The starting design is an antibody Fv that sits across a loop and a neighboring helix of its target, a DUF2789 domain-containing protein from Gammaproteobacteria.

Target sequence: MLGDIEYNINELFKQLGLECSDEAVDTFIKANQLPEEVKLVEAPFWTEQQRAFLKEEYKLDAVWTGPIDELNSRLHSDNMQN

Starting design: VH: EVQLEQSGAELMKPGASVKISCKATGYDITKSAMEWIKQRPGHSLEWIGEIFTYNGVTYYNEKVKGKVTFTADASSNTAYMQLSSLTSEDSAVYYCARDSEYGSYWGQGTTLTVSS VL: DIELTQSPATLSVTPGDSVSLSCRASQSVLDFLHWYQQKSHESPRLLIKYADELESGIPSRFSGSGSGTDFTLSINSVETEDFGVYFCQQTLSSPHTFGGGTKLDIK

The predicted pose of the binder on its target:
Amino acid sequence: MLGDIEYNINELFKQLGLECSDEAVDTFIKANQLPEEVKLVEAPFWTEQQRAFLKEEYKLDAVWTGPIDELNSRLHSDNMQN
Amino acid sequence: EVQLEQSGAELMKPGASVKISCKATGYDITKSAMEWIKQRPGHSLEWIGEIFTYNGVTYYNEKVKGKVTFTADASSNTAYMQLSSLTSEDSAVYYCARDSEYGSYWGQGTTLTVSS
Amino acid sequence: DIELTQSPATLSVTPGDSVSLSCRASQSVLDFLHWYQQKSHESPRLLIKYADELESGIPSRFSGSGSGTDFTLSINSVETEDFGVYFCQQTLSSPHTFGGGTKLDIK
């Protein structure tokens, strides 16, 4: 149980205090696409606490690096597909 | 090379409106946010707000609510800031700035003088 | 709004001296603290981002340190081109705010 916790984008959303179902994650990502050159942590829609979590967990090379990279990629996906 | 070229100095009377332009070359303004910053003589820098030019979403410092309007024109690669109901407190240098993962770039500044 | 207090207001030094400029935040900004240089009649130039990350093209004599509420910009062996005003900025909370600046003058 404790050694089998999977750190994925759904768990990341839960930590950010957001609805974390697959559907909620997809809805958030579609609604909040970022321009190509806007860094994830610099997006204006994060609360202070959400921004802090994203910056610190990525910097600390924590188990969240992979899910944060996925979130960043998917929030910029319109730029890659357009 | 990335450049932000702002419109020239303005001398205005109280009560008027002015529109300052910020033309970008070397990149597509729809790929980043454009920020606007005010600097009064002898004072520090004041963040006015920003516009995400691809969808027109704006964020304003509450201190300038109702004073300032940001717009952008993707076809001319130009961002705009309009100030209304000018007073002497609006006399300042105004900067546009692009902040991206590829670096920080600032326009040369536009001096606005409001004098009766 | 998060208030940033810079000290000293003016610092007079001789080229070759090493200096430290202070920025103190009214509440924690974690590492969302950036340093700018503004020379007379010029736009601000980013020196340090996120407290200690040197911006590309900035000389290595500049360095940043600190986190939370207390931050320092250090210049090791000041050169004549370094004279000007230095500002700190926080970007954790909206509105983004700037400190009042420290003027670095030649003695």

All structures and binding effects here are model predictions, and experiments might show otherwise. Binder residues carry H: (heavy chain) or L: (light chain), target residues have no prefix, and numbering is sequential along each chain.

The heavy chain covers the acidic loop, with salt bridges from H:Lys31 to Glu36 and H:Arg98 to Glu37, and aromatic rings against Pro35 and Pro44. The light chain takes the helix, where L:Asp31 pairs with Lys55 and Lys59, and L:Phe32 lies against Arg51, Lys55 and the loop's Val41.

Applied to the starting design, H:Phe52Tyr with H:Glu101Phe is predicted to favor binding. The tyrosine in CDR-H2 keeps Pro44 and also reaches Pro35 and Val38, while the phenylalanine in CDR-H3 keeps Lys39 and adds Glu37. Broader packing and less negative charge beside an acidic loop may both help. This variant becomes the current lead.

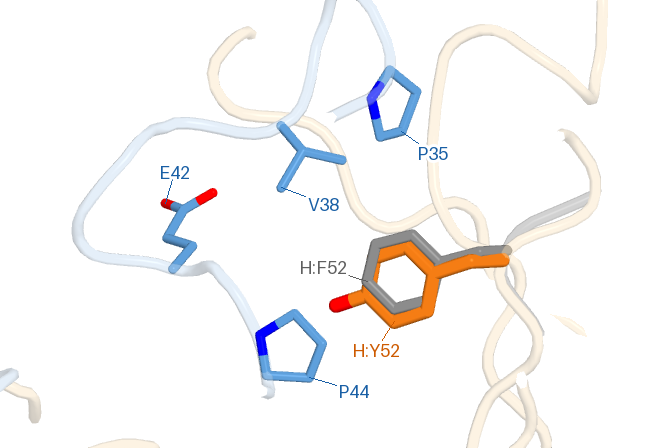
H:Phe52Tyr, with the old side chain gray, the new one orange, and target residues Pro35, Val38, Glu42 and Pro44 blue. In every panel, a dashed line is a polar contact in that particular model; the description keeps to bonds found in a majority of the models.

Swapped into the current lead, H:Ser32Asn and L:Ser93Trp severely impair predicted binding. H:Ser32 only grazes Pro35, Glu37 and Val38, as L:Ser93 does Glu48. Larger side chains may not fit there, but the variant cannot be placed reliably, so that is conjecture. Both swaps are dropped.

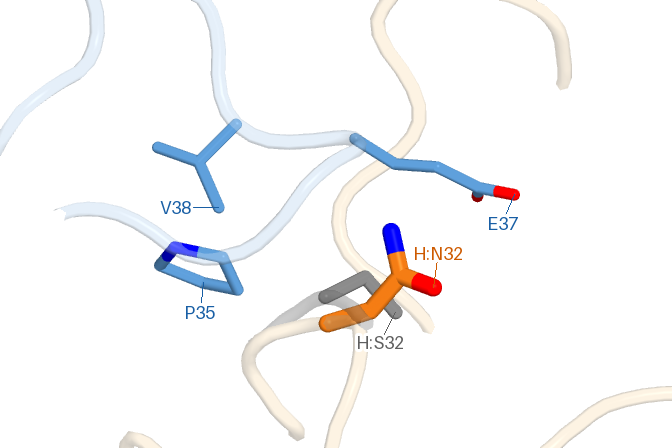
H:Ser32Asn overlaid on the earlier pose, beside Pro35, Glu37 and Val38.

Modeling suggests that H:Tyr59Phe, H:Phe101Tyr and L:Ser93Asn greatly loosen binding relative to the current lead. Beforehand, H:Tyr59 rests on Pro44, H:Phe101 meets Glu37 and Lys39, and L:Ser93 lightly touches Glu48. No dependable complex emerges, and those contacts do not explain why such modest changes cost so much. The lead stands.

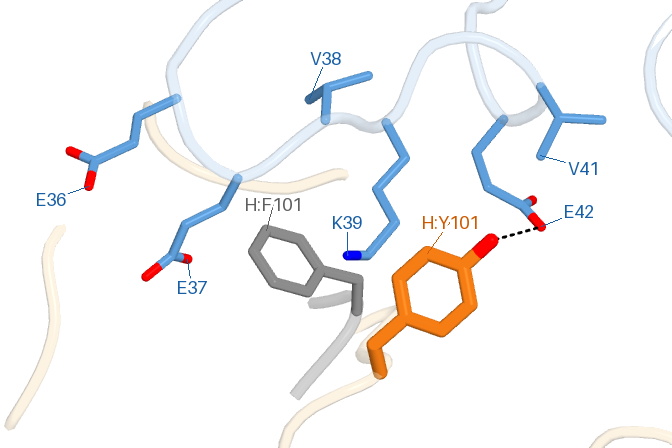
H:Phe101Tyr among Glu36, Glu37, Lys39 and Glu42.

Made together, H:Thr30Ile, H:Ser32Phe and L:Tyr50Gln are predicted to disfavor binding strongly. The CDR-H1 swaps add bulk near Pro35, and the CDR-L2 swap removes the tyrosine that hydrogen-bonds to Glu42. Crowding or loss of that bond could be responsible, though the new arrangement is uncertain. None is kept.

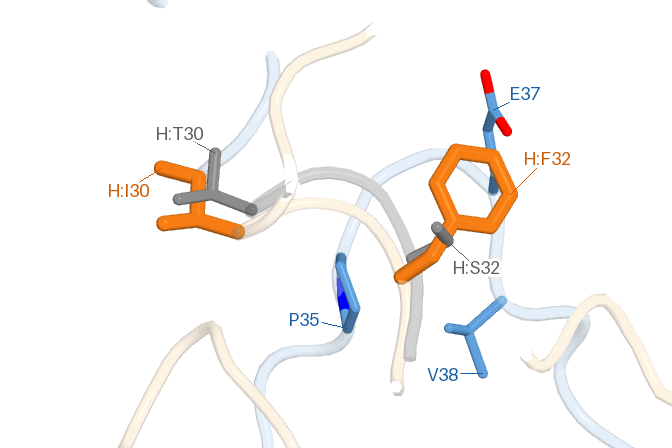
H:Ser32Phe and H:Thr30Ile overlaid on the earlier pose, near Pro35, Glu37 and Val38.

Introducing H:Thr30Pro, H:Ser32Gln and H:Phe101Glu sharply impairs computed binding and leaves the docking unresolved. Proline may distort CDR-H1 near Pro35, and the returning glutamate replaces a ring resting on Glu37 and Lys39. Every variant so far that enlarges H:Ser32 fares badly, although always with other swaps present. The lead is unchanged.

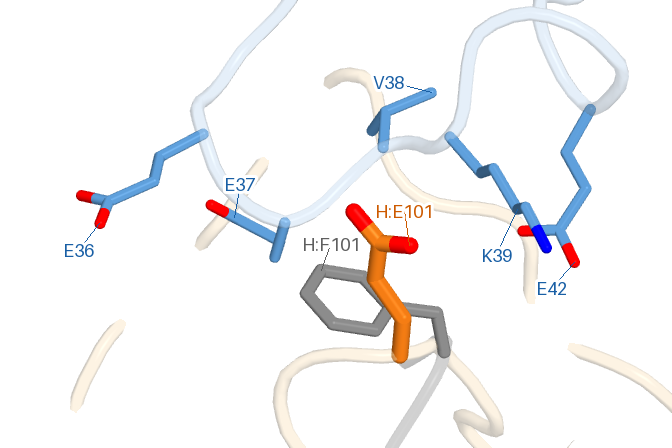
H:Phe101Glu beside Glu36, Glu37, Lys39 and Glu42.

The modeled complex suggests that H:Val57Ile, H:Phe101Gln and L:Leu30Tyr tighten binding. Glutamine retains the packing against Glu37 and Lys39 and gains a hydrogen bond to the Glu36 backbone, while its own main chain bonds to that of Glu37. A flexible, neutral amide plausibly suits this accessible backbone. In CDR-L1, the larger tyrosine extends contact from Ala52 to Glu56. H:Ile57, like the valine, makes no lasting contact, and L:Leu92 stops packing against Arg51. All three swaps enter the current lead.

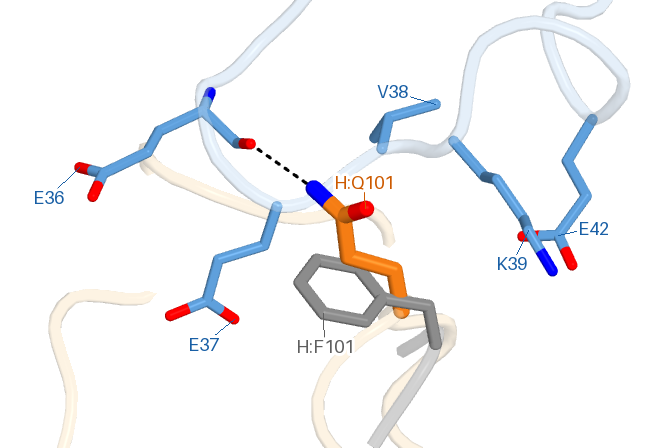
H:Phe101Gln with Glu36, Glu37, Val38 and Lys39.

Applied to the current lead, H:Arg98Leu with L:Phe32Tyr heavily disfavors predicted binding. Leucine gives up the salt bridge to Glu37. The tyrosine leaves Val41, Arg51 and Ala52, instead bonding to the Lys55 backbone and lying against Lys55 and Lys59. The whole binder shifts, and H:Tyr52 loses Pro35. Either swap could drive the movement, and neither is retained.

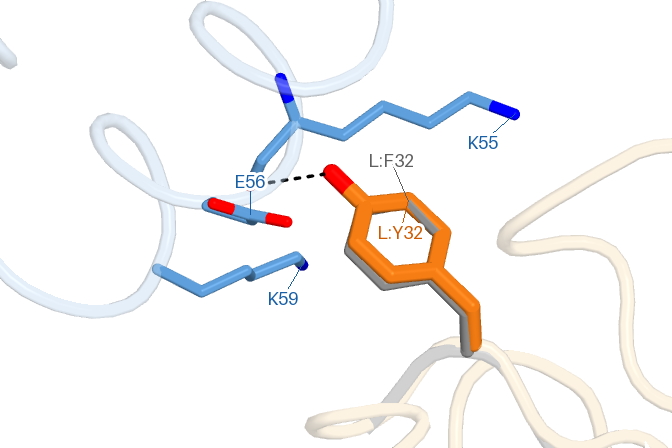
L:Phe32Tyr near Lys55, Glu56 and Lys59, with the old binder overlaid on the new pose.

Swapped in together, H:Asp99Val, H:Tyr102Phe and L:Thr91Tyr impair modeled binding. Valine removes a negative charge close to Glu42, phenylalanine still meets Glu37, and L:Tyr91 skims Arg51 as the threonine does. However, H:Gln101 loses its main-chain bond and packing with Glu37, which may outweigh the relief of repulsion. The variant is set aside.

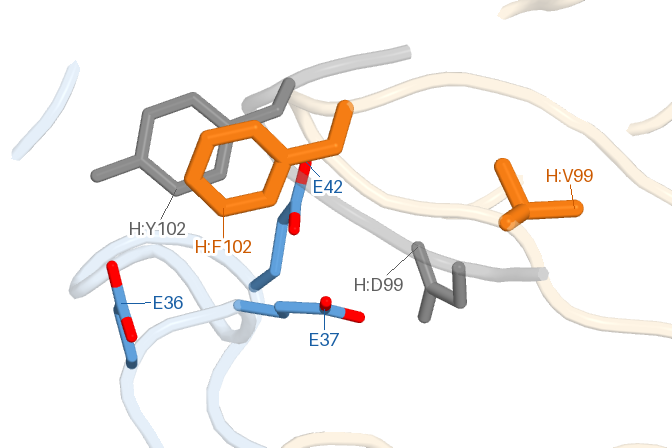
H:Tyr102Phe and H:Asp99Val with Glu36, Glu37 and Glu42.

Modeling suggests that H:Tyr59Lys, H:Tyr102Pro and L:Ser93Leu loosen binding drastically versus the current lead. They remove the rings lying on Pro44 and Glu37, along with the serine that hydrogen-bonds to Glu48. Proline could also bend CDR-H3 out of shape, but with no trustworthy placement of this variant, the cause stays open. All three are discarded.

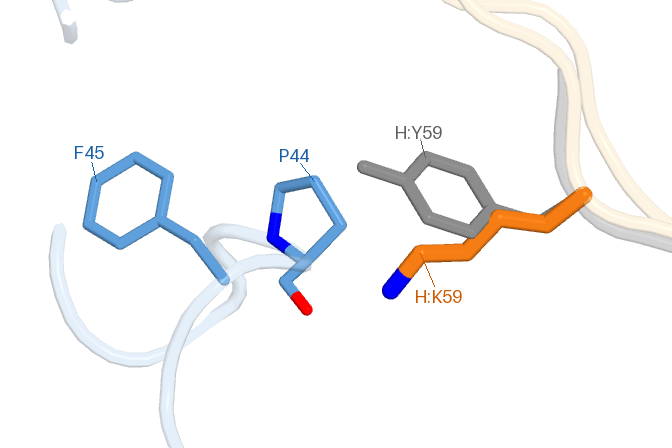
H:Tyr59Lys overlaid on the earlier pose, near Pro44 and Phe45.

Applied to the current lead, H:Thr53Pro with H:Asp99Arg is predicted to favor binding. Position H:53 has no stable target contact before or after. Arginine only brushes Glu42, but it replaces a like charge with an opposite one, a plausible source of the gain. Proline might also stiffen CDR-H2, and the two effects cannot be separated. Both swaps carry forward.

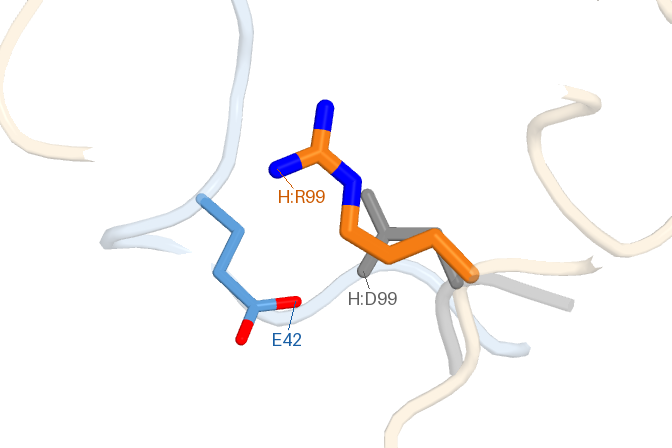
H:Asp99Arg beside Glu42.

Swapped into the current lead, H:Glu50Arg, H:Tyr59Lys and L:Asp31Glu greatly impair computed binding. The heavy-chain swaps put two positive side chains near the nonpolar Pro44 and take a ring away from it. The light-chain swap keeps its charge but lengthens the side chain paired with Lys55, perhaps spoiling the salt bridge. How this variant would sit is unclear, and the lead stays.

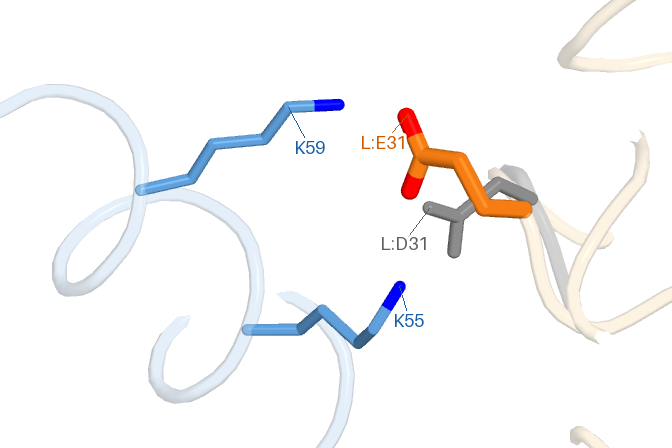
L:Asp31Glu overlaid on the earlier pose, near Lys55 and Lys59.

The modeled complex suggests that H:Tyr54Leu, H:Arg98Phe and L:Ser93Lys leave binding about unchanged. Leucine keeps Pro35 but loses Gln33. Phenylalanine forfeits the salt bridge to Glu37, and H:Ser100 and H:Gln101 also lose hydrogen bonds to the loop. In return, H:Tyr27 bonds to Glu37, and lysine replaces the serine's hydrogen bond to Glu48 with a salt bridge. The gains may offset the losses, so H:Arg98 appears replaceable in some settings. The current lead is retained.

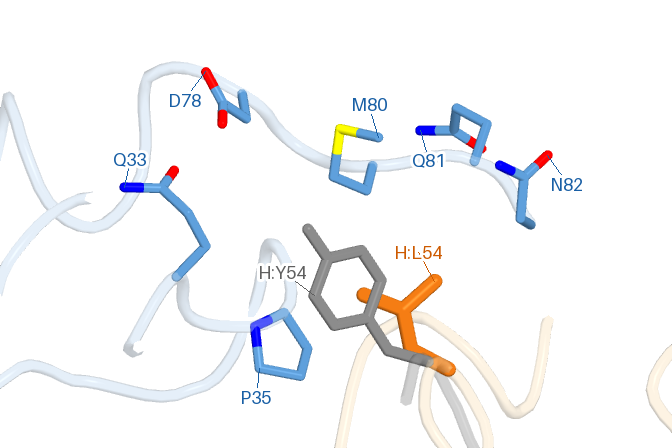
H:Tyr54Leu with Gln33, Pro35 and target residues near the C-terminus, including Met80.

Made together, H:Lys31Ile, L:Tyr30Leu and L:Asp31Leu strongly disfavor predicted binding. Aliphatic side chains replace the salt-bridge partners of Glu36 and Lys55, as well as the ring spanning Ala52 and Glu56. Losing charge pairs on both chains is a likely cause, although the model settles on no clear complex. None of the swaps is adopted.

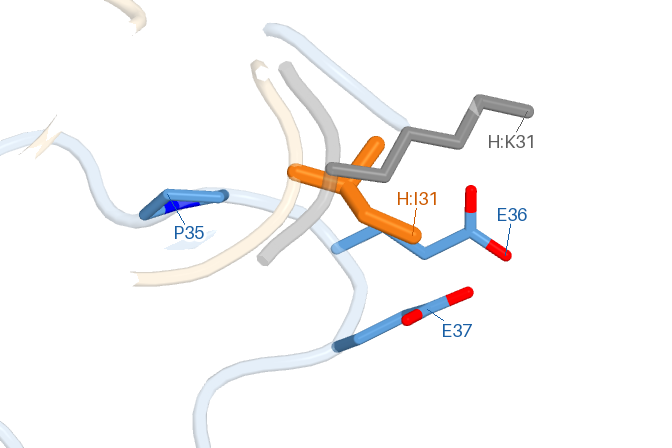
H:Lys31Ile overlaid on the earlier pose, beside Pro35, Glu36 and Glu37.

Introducing H:Tyr102Phe, L:Phe32Tyr and L:Tyr50Phe severely impairs modeled binding and leaves the pose in doubt. Only hydroxyl groups change: one leaves the ring on Glu37, one joins the ring against Val41, Arg51 and Lys55, and the one bonding to Glu42 disappears. L:Phe32Tyr again accompanies a large loss, hinting that its site prefers a plain ring, though it is not tested alone. The lead holds.

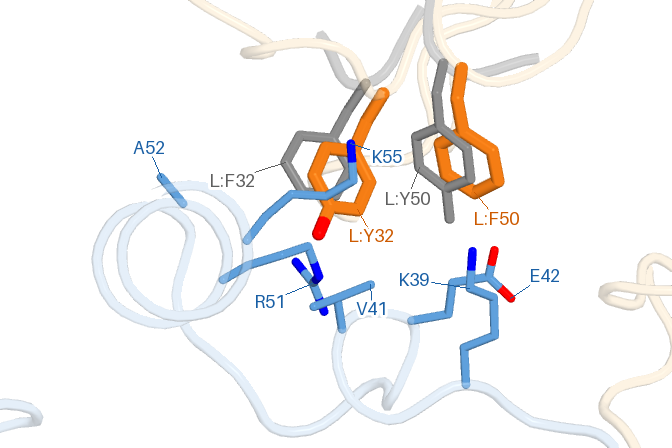
L:Phe32Tyr and L:Tyr50Phe overlaid on the earlier pose, with Val41, Glu42, Arg51 and Lys55.

The modeled complex suggests that H:Ala33Ile, H:Tyr59Phe and L:Ser94His tighten binding over the current lead. Isoleucine presses against Val38, which alanine hardly reaches, and phenylalanine keeps the contact with Pro44. L:His94, like the serine, has no consistent partner. H:Tyr52 trades Val38 for Ala43 and a bond to the Glu42 backbone, and H:Ile57 now meets Pro44. This closer fit along the loop may outweigh the loss of L:Gln27's bond to Glu48 and L:Tyr50's packing against Glu42. All three swaps are kept.

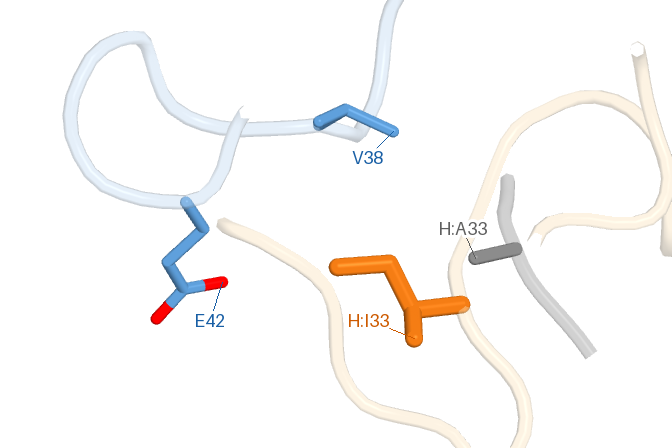
H:Ala33Ile with Val38 and Glu42.

This variant is the best overall, with a confidently modeled interface and far better predicted binding than the start. It carries H:Ala33Ile, H:Phe52Tyr, H:Thr53Pro, H:Val57Ile, H:Tyr59Phe, H:Asp99Arg, H:Glu101Gln, L:Leu30Tyr and L:Ser94His.

Final design: VH: EVQLEQSGAELMKPGASVKISCKATGYDITKSIMEWIKQRPGHSLEWIGEIYPYNGITFYNEKVKGKVTFTADASSNTAYMQLSSLTSEDSAVYYCARRSQYGSYWGQGTTLTVSS VL: DIELTQSPATLSVTPGDSVSLSCRASQSVYDFLHWYQQKSHESPRLLIKYADELESGIPSRFSGSGSGTDFTLSINSVETEDFGVYFCQQTLSHPHTFGGGTKLDIK

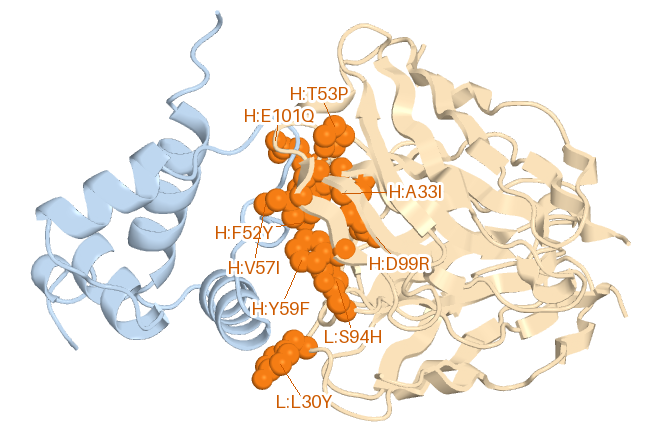
The final complex, with the target pale blue, the binder pale orange, and side chains that differ from the start as orange spheres.

On the acidic loop, the predictions favor positive charges and hydrogen-bond donors. H:Lys31 pairs with Glu36, H:Arg98 with Glu37 and, in the final design, H:Arg99 with Glu42, supported by bonds from H:Ser100, H:Gln101, H:Tyr102 and L:Tyr50. The loop's nonpolar residues suit rings and branched side chains: H:Tyr54 on Pro35, H:Ile33 on Val38, and H:Tyr52, H:Ile57 and H:Phe59 around Pro44.

Along the helix, they favor aspartate at L:31 for Lys55 and Lys59, phenylalanine at L:32, tyrosine at L:30, and a partner for Glu48 at L:93, where serine serves and lysine seems tolerated. They argue against enlarging H:Ser32, putting lysine at H:59, adding a hydroxyl to L:Phe32, replacing L:Tyr50 or H:Tyr102, and making H:Lys31 and L:Asp31 nonpolar. Each preference is inferred from swaps made in combination.